# An antibody Fv against a cupin domain protein, swap by swap

The target is a cupin domain-containing protein from bacteria, with this sequence: MSKIKNIFRAEYFLEKSHNGIGALEKVRVFEKEDFKTKIDFIDYVIVQPDHTIGYHQHSENEEIYFILKGSSSMITGGETVKICKGDVIINECGESHGLINNSEEPMEIFIFQVSK

The starting design, its heavy and light chains each numbered sequentially: VH: EVQLLESGPELVRLGASVKVSCKASGYTFTDYFMYWVKQSHGKSLEWIGYIYPEDGDASYNQKFKGKATLTVDKSSSTAFMHLNSLTSEDSAVYYCARVPAGEKPAYLMDYWGQGTSVTVSS VL: DIVMTQAAPSVPVTPGESVSISCRSSKSLDHIFVPGLLYWFLQRPGQSPQLLIYRASNRASGVPDRFSGSGSGTAFTLRISKVEAEDVGVYYCMQGRQLPLTFGGGTKLDVK

Structure prediction before any mutation:
Amino acid sequence: MSKIKNIFRAEYFLEKSHNGIGALEKVRVFEKEDFKTKIDFIDYVIVQPDHTIGYHQHSENEEIYFILKGSSSMITGGETVKICKGDVIINECGESHGLINNSEEPMEIFIFQVSK
Amino acid sequence: EVQLLESGPELVRLGASVKVSCKASGYTFTDYFMYWVKQSHGKSLEWIGYIYPEDGDASYNQKFKGKATLTVDKSSSTAFMHLNSLTSEDSAVYYCARVPAGEKPAYLMDYWGQGTSVTVSS
Amino acid sequence: DIVMTQAAPSVPVTPGESVSISCRSSKSLDHIFVPGLLYWFLQRPGQSPQLLIYRASNRASGVPDRFSGSGSGTAFTLRISKVEAEDVGVYYCMQGRQLPLTFGGGTKLDVK
């Protein structure tokens, strides 16, 4: 039987940004327990202006960001790059990355994490 | 059960400072953000900012940057708001209110303290 | 900052009647997958605010069925059916779409 969640009906909560500034507003679409493979979660995340997804390194997993709305700056591999709506980003194992919403509007992102 | 008990009324002089406390009980203090709200007499409510008790990370409304400083003491489950350089515009009732952190529904400000009246006199 | 407007500063009502309180925002309170980031509070005389409705239409724990919220985008309504004497107070809307959080000016419900 397929697992089906309607994101509009999923729980909306606030979570402190690890190694970062401010709270992240989240809907956890799927959790680790929902998968029989090594997918850790699927989240929809809102990043308020001046809030961050903290700079960190993934030794045992990859993260994929799908930018749904907004634009900002991301630090990846020691460089600052601009990102915007429609960008799909792979943060590979061993790479460090962080995001700061340096715009005046909230950013909206799907985040997928997969372990090795 | 859940209780946010704020410190008593303050009558303070222009230019002085005041520290308002908010003691939490009936829940795990570090599982909730603590928000602070100002209500001037006969006026609407203004959001000041919040603090995350586990690590002390605070975020402020731009209007209150430099005026308010938010801190916590985890051992006493108490949040504090320090207001400096008081003027007559700082006379208000100040509320603390909790907001769930982590995987709990985001009922913004589901429990409030009773309010602390601050009166600034010349 | 998002400006929240409650056009009516007060509304008189007789117990047993139904009433609606309106709130408008200067900008949509929707995110793509989280609509209606609008909250309603009641402040009874001499008391601190009490959460009634979260995210436009969800009643907070312990809030009676006679309170209901509706709306999306920039226009929101709190309905109180069969008003009771203890419903007296000031009703505030608040937006949670973006920081800083901002409140409407309040609507006083005058229960005879």

Structures and outcomes alike are computed from models and interface scores; none is measured by experiment.

## 1. Heavy 106 and light 34

The starting design is the first incumbent. Heavy Ala106, in CDR-H3, packs on the target's Tyr12 and Phe13 and shares a backbone hydrogen bond with Tyr12. Light Val34, in CDR-L1, packs on the target's Tyr12 and Tyr44. What happens with proline in place of Ala106 and arginine in place of Val34?

Result: The design comes out far behind in the prediction, and the incumbent stays. The model finds no placement it trusts, so new contacts can't be read. One likely factor is that proline has no backbone N-H to offer a hydrogen bond.

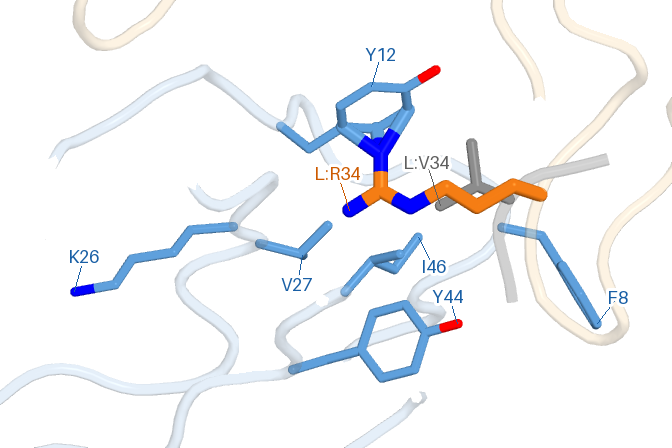
Arginine (orange) in place of light Val34 (gray), near the target's Tyr12 and Tyr44 (blue). Only one of the repeated predictions is pictured each time, with dashes for its possible hydrogen bonds; the text counts only contacts that most of the models share.

## 2. Heavy 52 and heavy 106

Heavy Tyr52, in CDR-H2, packs on the target's Lys16. Can aspartate in place of Tyr52 do better beside that lysine, alongside proline in place of heavy Ala106?

Result: In the prediction this design, too, comes out far behind, again without a trustworthy placement. The incumbent stays. Aspartate has the right charge for lysine but gives up the aromatic ring, which may matter here.

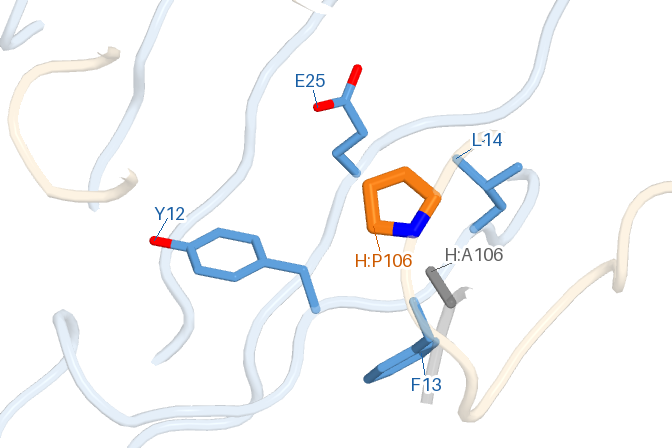
Proline in place of heavy Ala106, near the target's Tyr12, Phe13 and Leu14.

## 3. Light 31 and light 35

Both positions are in CDR-L1. His31 packs on the target's Ile46, Pro106 and Glu108; Pro35 packs on its Phe8. How does the design fare with glutamine in place of His31 and arginine in place of Pro35?

Result: Far behind is where it comes out in the prediction, so the incumbent is unchanged. Gln31 loses the target's Pro106, while Arg35 still packs on Phe8. Light Arg97 also loses Pro106, and light Ile32 its backbone hydrogen bond to Tyr44. Heavy Tyr107 gains contacts with Leu14 and Glu25. These mixed changes don't fully explain so large a drop.

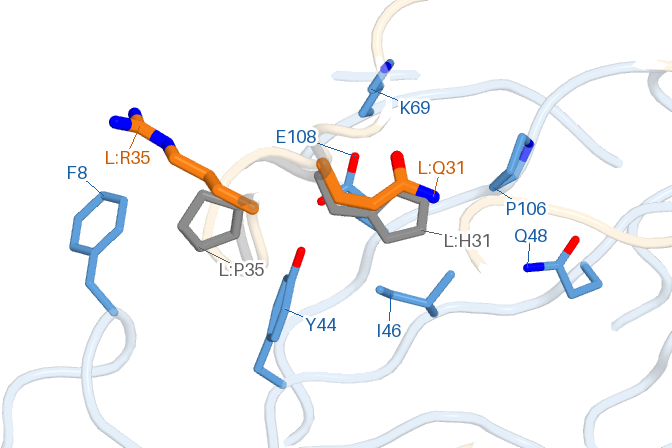
Glutamine in place of light His31 and arginine in place of light Pro35, near the target's Phe8, Ile46 and Pro106.

## 4. Light 32 and light 33

Light Ile32 packs on the target's Leu68 and Glu108, and its backbone hydrogen-bonds to Tyr44 and Glu108. Light Phe33 packs on Ile7, Phe8, Tyr44 and Phe110, with a backbone hydrogen bond to Tyr44. Would proline in place of Ile32 and aspartate in place of Phe33 be tolerated?

Result: The incumbent holds; the new design comes out far behind in the prediction, with no dependable pose. A charged aspartate probably suits Phe33's greasy, aromatic neighbors poorly.

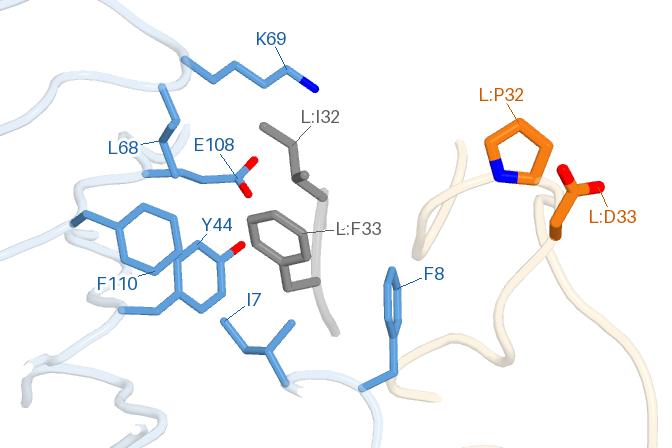
Proline in place of light Ile32 and aspartate in place of light Phe33, laid onto the earlier design's pose, near the target's Ile7, Phe8, Tyr44 and Phe110.

## 5. Heavy 102 and heavy 104

Both positions are in CDR-H3. Gly102 shares a backbone hydrogen bond with the target's Leu14, and Lys104 only grazes Tyr12 and Phe13. What do glutamine in place of Gly102 and arginine in place of Lys104 bring?

Result: This design comes out ahead in the prediction and becomes the incumbent. Gln102 keeps the backbone bond, and Arg104 still makes only glancing contact. Heavy Tyr107 now packs on the target's Leu14 and Glu25 and hydrogen-bonds to Glu25, which may help, though design 3 gained the same contacts and fell back. Light Ile32's backbone bond to Tyr44 and light Arg55's packing on Tyr12 are lost. Neither swap can be credited alone.

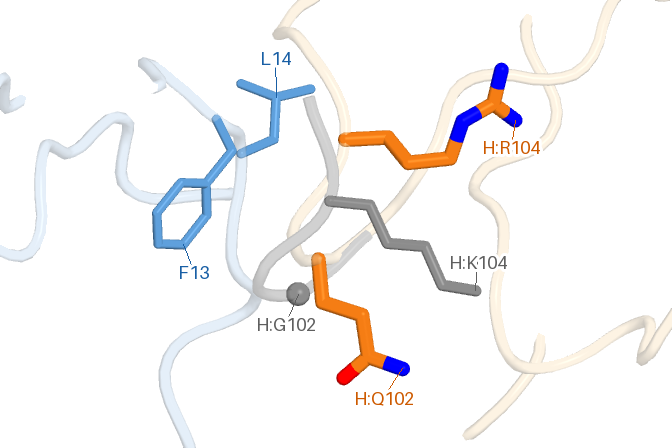
Glutamine in place of heavy Gly102 and arginine in place of heavy Lys104, near the target's Phe13 and Leu14.

## 6. Heavy 100 and light 33

Heavy Pro100, in CDR-H3, just brushes the target's Leu14. Light Phe33 still has its four packing partners and its backbone bond. What follows from isoleucine in place of Pro100 and tyrosine in place of Phe33?

Result: Without a reliable pose, the design comes out far behind in the prediction, leaving the incumbent in place. Tyrosine keeps the ring but adds a polar hydroxyl, perhaps unwelcome among greasy side chains.

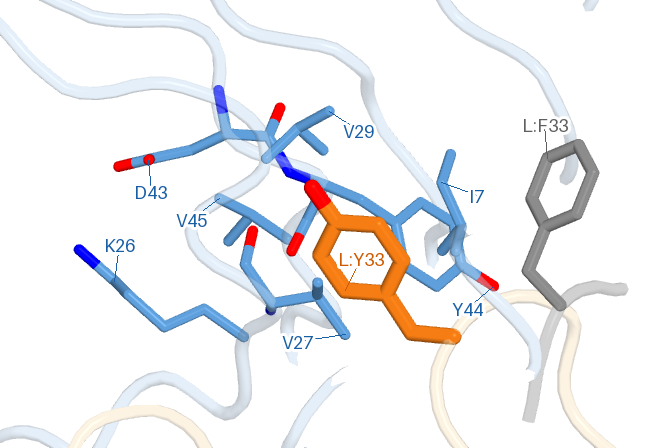
Tyrosine in place of light Phe33, laid onto the earlier design's pose, near the target's Tyr44 and Ile7.

## 7. Heavy 35 and light 33

Heavy Tyr35, in CDR-H1, touches the target's Leu14 only lightly. Does the interface accept methionine in place of Tyr35 and valine, greasy but smaller, in place of light Phe33?

Result: Again the design comes out far behind in the prediction, and the incumbent stays. Val33 keeps Ile7 and Tyr44 but loses Phe8, Phe110 and the backbone bond. Met35 holds no steady contact. Valine is probably too small to replace the phenyl ring.

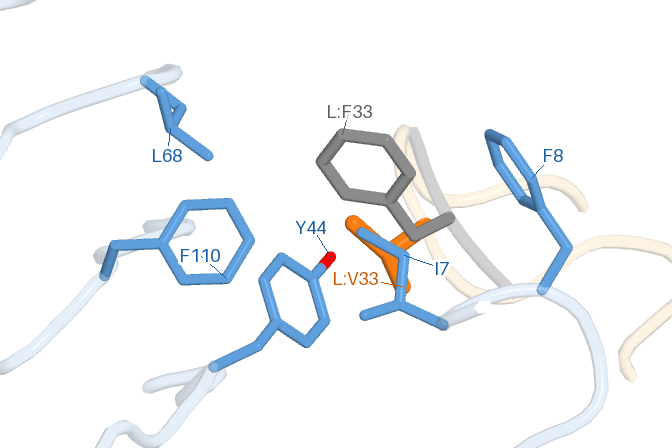
Valine in place of light Phe33, near the target's Ile7, Phe8, Tyr44 and Phe110.

## 8. Heavy 107 and light 33

In the incumbent, heavy Tyr107 packs on the target's Leu14 and Glu25 and hydrogen-bonds to Glu25. What becomes of the design with leucine in place of Tyr107 and tyrosine in place of light Phe33?

Result: It comes out far behind in the prediction, with no settled pose, and the incumbent stands. Leucine's side chain can't hydrogen-bond to Glu25, a plausible part of the loss.

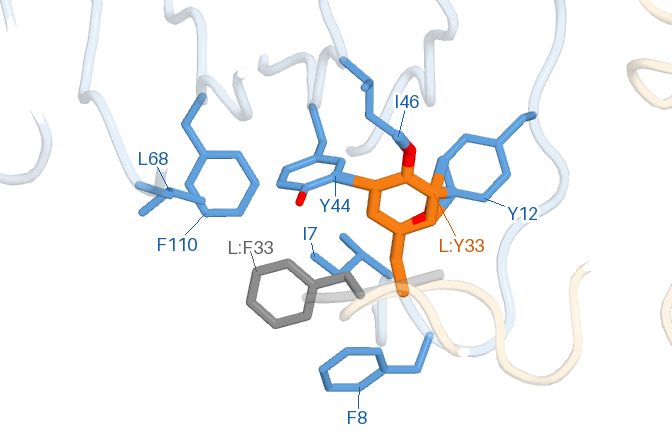
Tyrosine in place of light Phe33, near the target's Phe8, Tyr44 and Phe110.

## 9. Heavy 101 and light 97

Heavy Ala101, in CDR-H3, grazes the target's Leu14, Glu15 and Lys16. Light Arg97, in CDR-L3, forms a salt bridge with Glu105, packs on Pro106 and makes a backbone hydrogen bond to Gln48, but sits close to the like-charged Lys69. Do aspartate in place of Ala101 and tyrosine in place of Arg97 pay off?

Result: The design comes out ahead in the prediction and is the new incumbent. Asp101 hydrogen-bonds to the backbone of Lys16. Tyr97 gives up the salt bridge, keeps its other two contacts and hydrogen-bonds to Lys69. Relief from the like charge may contribute, but the two swaps aren't separated.

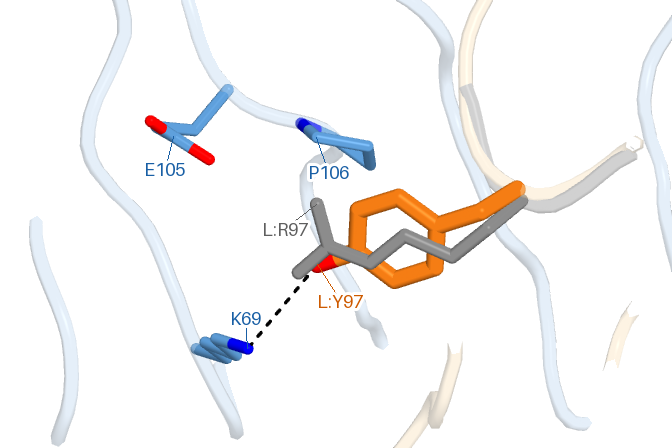
Tyrosine in place of light Arg97, near the target's Lys69, Glu105 and Pro106.

## 10. Heavy 106 and light 31

Heavy Ala106 now packs on the target's Leu14 as well as Tyr12 and Phe13, and keeps its backbone bond to Tyr12. Light His31 packs on Ile46, Pro106 and Glu108. What do proline in place of Ala106 and tyrosine in place of His31 do?

Result: Far behind, the design comes out no match for the incumbent in the prediction. Tyr31 keeps its old partners and adds hydrogen bonds to Glu25 and Gln48. The heavy-chain proline keeps only Tyr12, and heavy Tyr107 loses Leu14 and its bond to Glu25. Losses in CDR-H3 probably outweigh the gains.

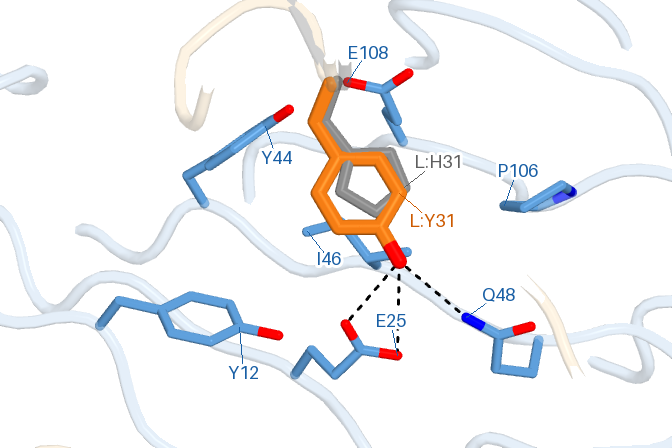
Tyrosine in place of light His31, near the target's Glu25, Ile46, Gln48 and Pro106.

## 11. Light 31 and light 97

Light Tyr97 hydrogen-bonds to the target's Lys69, packs on Pro106 and has a backbone bond to Gln48. What if leucine goes in place of His31 and arginine returns in place of Tyr97?

Result: The design comes out far behind in the prediction; the incumbent remains. Leu31 keeps all three of histidine's partners. Arg97 regains the salt bridge with Glu105 but loses Pro106 and again sits near Lys69, a likely cost. Light Ile32 and Phe33 both lose backbone bonds to Tyr44.

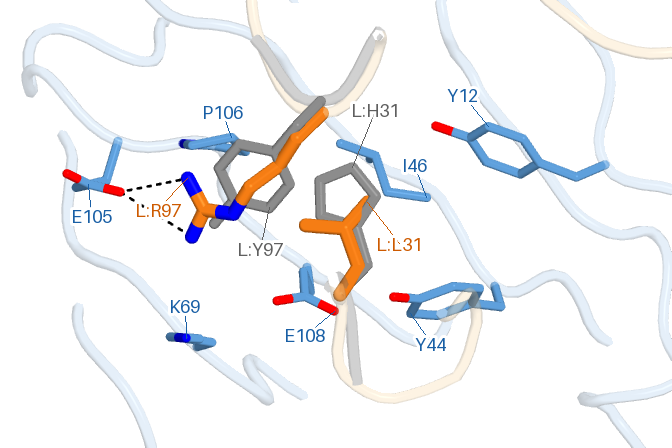
Leucine in place of light His31 and arginine in place of light Tyr97, near the target's Ile46, Lys69, Glu105 and Pro106.

## 12. Heavy 104 and light 34

Heavy Arg104 skims the target's Glu11, Tyr12 and Phe13, and light Val34 packs on Tyr12. How do lysine in place of Arg104 and arginine in place of Val34 compare?

Result: In the prediction they come out far behind, and the incumbent stays. Arg34 hydrogen-bonds to the backbone of Ala10 and packs on Glu11 and Tyr12; Lys104 still only skims. A large charged side chain where a small greasy one sat may cost more than its new bond returns.

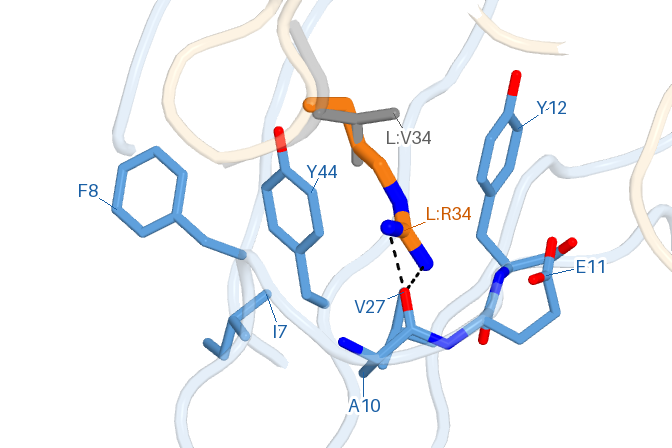
Arginine in place of light Val34, near the target's Ala10, Glu11 and Tyr12.

## 13. Heavy 104 and heavy 106

What if lysine in place of Arg104 is joined by proline in place of Ala106, both in CDR-H3?

Result: The design comes out behind in the prediction, though not by the wide margin seen in design 12. The incumbent stays. The new proline still packs on the target's Tyr12, Phe13 and Leu14, but its backbone bond to Tyr12 is gone, a likely cost. Light Ile32 and Phe33 also lose backbone bonds to Tyr44.

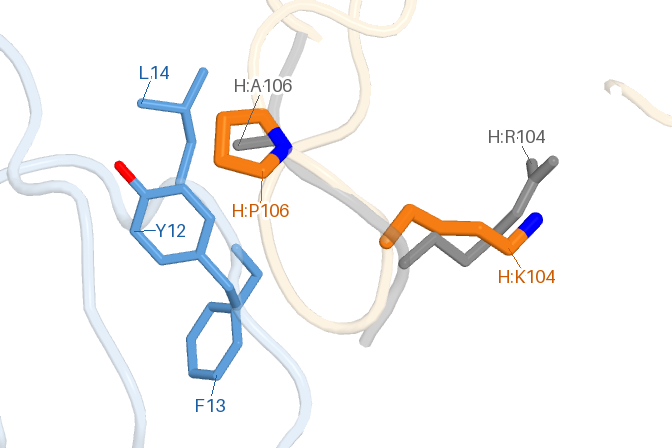
Lysine in place of heavy Arg104 and proline in place of heavy Ala106, near the target's Tyr12, Phe13 and Leu14.

## 14. Light 31 and light 34

Could tyrosine in place of His31 and arginine in place of Val34, both in CDR-L1, work together?

Result: Both make new bonds, yet the design comes out far behind in the prediction and the incumbent stays. Tyr31 hydrogen-bonds to the target's Glu25 and Gln48, and Arg34 to the backbone of Ala10. Meanwhile heavy Phe33 and Asp101 lose contacts with Lys16, and heavy Gln102 its backbone bond with Leu14. Those losses may outweigh the gains.

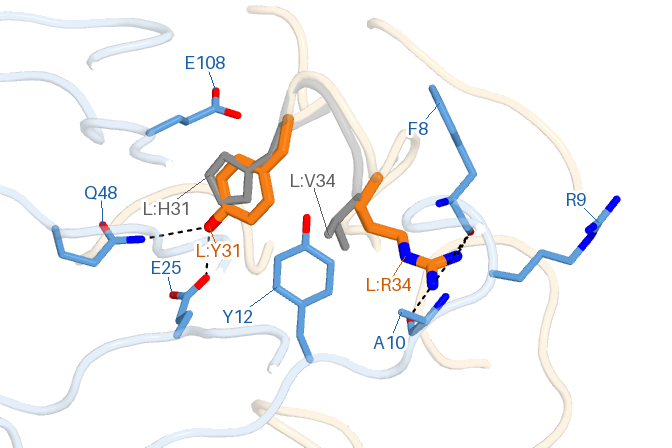
Tyrosine in place of light His31 and arginine in place of light Val34, near the target's Ala10, Tyr12, Glu25 and Gln48.

## 15. Heavy 106 and light 34, revisited

The first pair returns on the present incumbent: proline in place of heavy Ala106, arginine in place of light Val34. Does the new background change the answer?

Result: No; the design still comes out far behind in the prediction, and the incumbent stays. This time contacts are visible. The proline keeps its packing but not its backbone bond, and Arg34 bonds to the backbone of Ala10. Heavy Asp101 loses its bond to the backbone of Lys16.

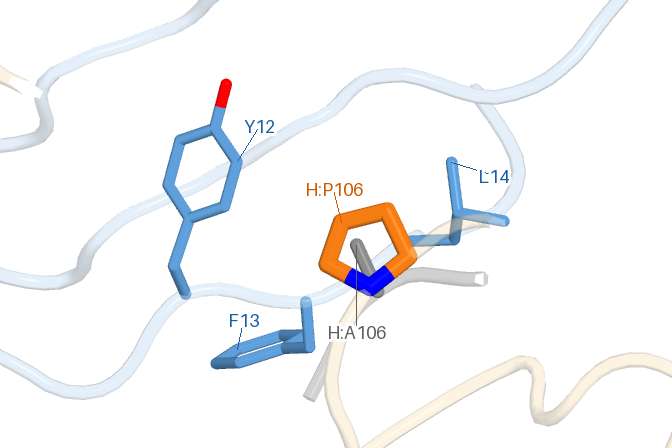
Proline in place of heavy Ala106, near the target's Tyr12, Phe13 and Leu14.

## 16. Heavy 50 and light 97

Heavy Tyr50, in CDR-H2, hydrogen-bonds through its side chain to the backbone of the target's Ala23. What is the effect of leucine in place of Tyr50 and serine in place of light Tyr97?

Result: The design comes out far behind in the prediction, so the incumbent stays. Leu50 finds no steady contact, and Ser97 keeps only the backbone bond to Gln48. Leucine lacks tyrosine's hydroxyl and serine its ring, which probably explains the lost contacts.

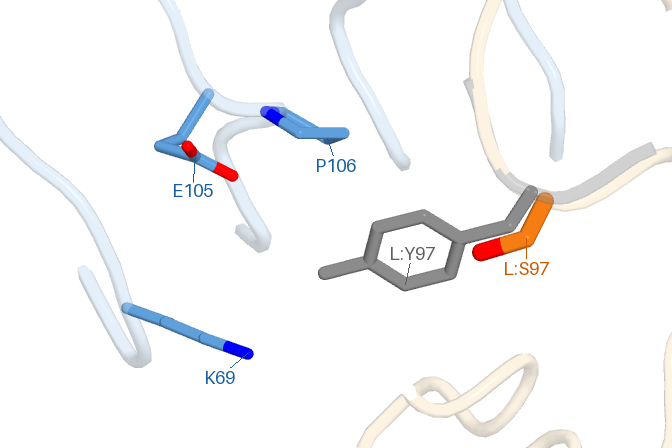
Serine in place of light Tyr97, near the target's Lys69, Glu105 and Pro106.

## 17. Light 34 and light 99

Light Leu99, in CDR-L3, packs on the target's Gln48 and makes a backbone hydrogen bond to it. Can phenylalanine in place of Leu99 accompany arginine in place of Val34?

Result: The design comes out far behind in the prediction, and the incumbent stays. Phe99 keeps both contacts and adds His51; Arg34 again bonds to the backbone of Ala10. Heavy Phe33, Tyr52 and Asp101 all lose contacts with Lys16, a likely part of the cost.

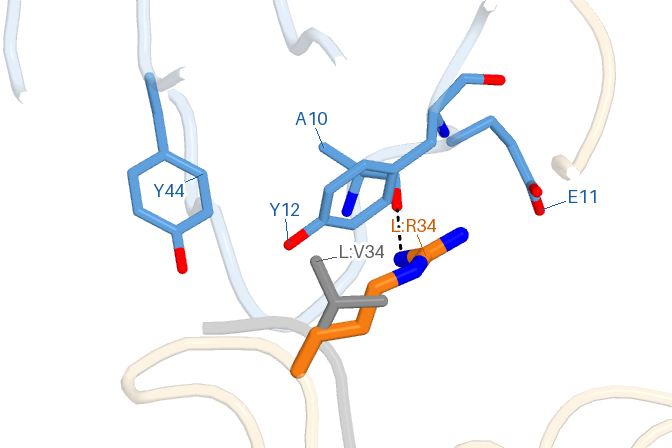
Arginine in place of light Val34, near the target's Ala10, Glu11 and Tyr12.

## The best design

The overall best is design 9, which comes out ahead of the start in the prediction. It carries aspartate at heavy 101, glutamine at heavy 102, arginine at heavy 104 and tyrosine at light 97. Its sequence: VH: EVQLLESGPELVRLGASVKVSCKASGYTFTDYFMYWVKQSHGKSLEWIGYIYPEDGDASYNQKFKGKATLTVDKSSSTAFMHLNSLTSEDSAVYYCARVPDQERPAYLMDYWGQGTSVTVSS VL: DIVMTQAAPSVPVTPGESVSISCRSSKSLDHIFVPGLLYWFLQRPGQSPQLLIYRASNRASGVPDRFSGSGSGTAFTLRISKVEAEDVGVYYCMQGYQLPLTFGGGTKLDVK

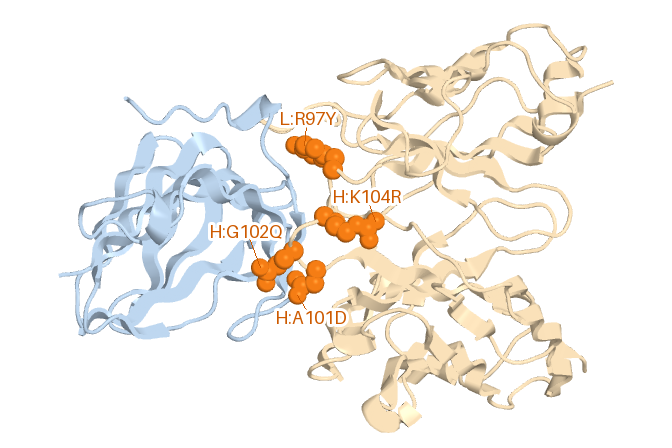
The whole final complex, target pale blue and binder pale orange, with the side chains that differ from the start as orange spheres.

## What this target wants from a binder

On the heavy chain, the predictions favor acids and aromatics around the target's Lys16: Asp55 and Asp57 form salt bridges with it, Tyr52 packs on it, and Asp101 bonds to its backbone. Tyr50 reaches the backbone of Ala23. At 106, they favor a small residue that keeps the backbone bond to Tyr12; every design with proline there falls back.

On the light chain, they favor phenylalanine at 33, against the target's Ile7, Phe8, Tyr44 and Phe110. Aspartate, tyrosine and valine all come with large drops. At 34, a small greasy residue is favored; arginine falls far behind with every partner, despite its new bond. At 97, tyrosine is favored near Lys69, and both arginine and serine do worse in its place.

Some doubt remains, because swaps always came in pairs. At light 31, glutamine, tyrosine and leucine all sit in losing designs, but their contacts don't show why histidine would be better. At heavy 104, arginine against lysine is unresolved. The predictions advise against charge among the greasy light-chain contacts, positive charge beside Lys69, and proline where the backbone must bond.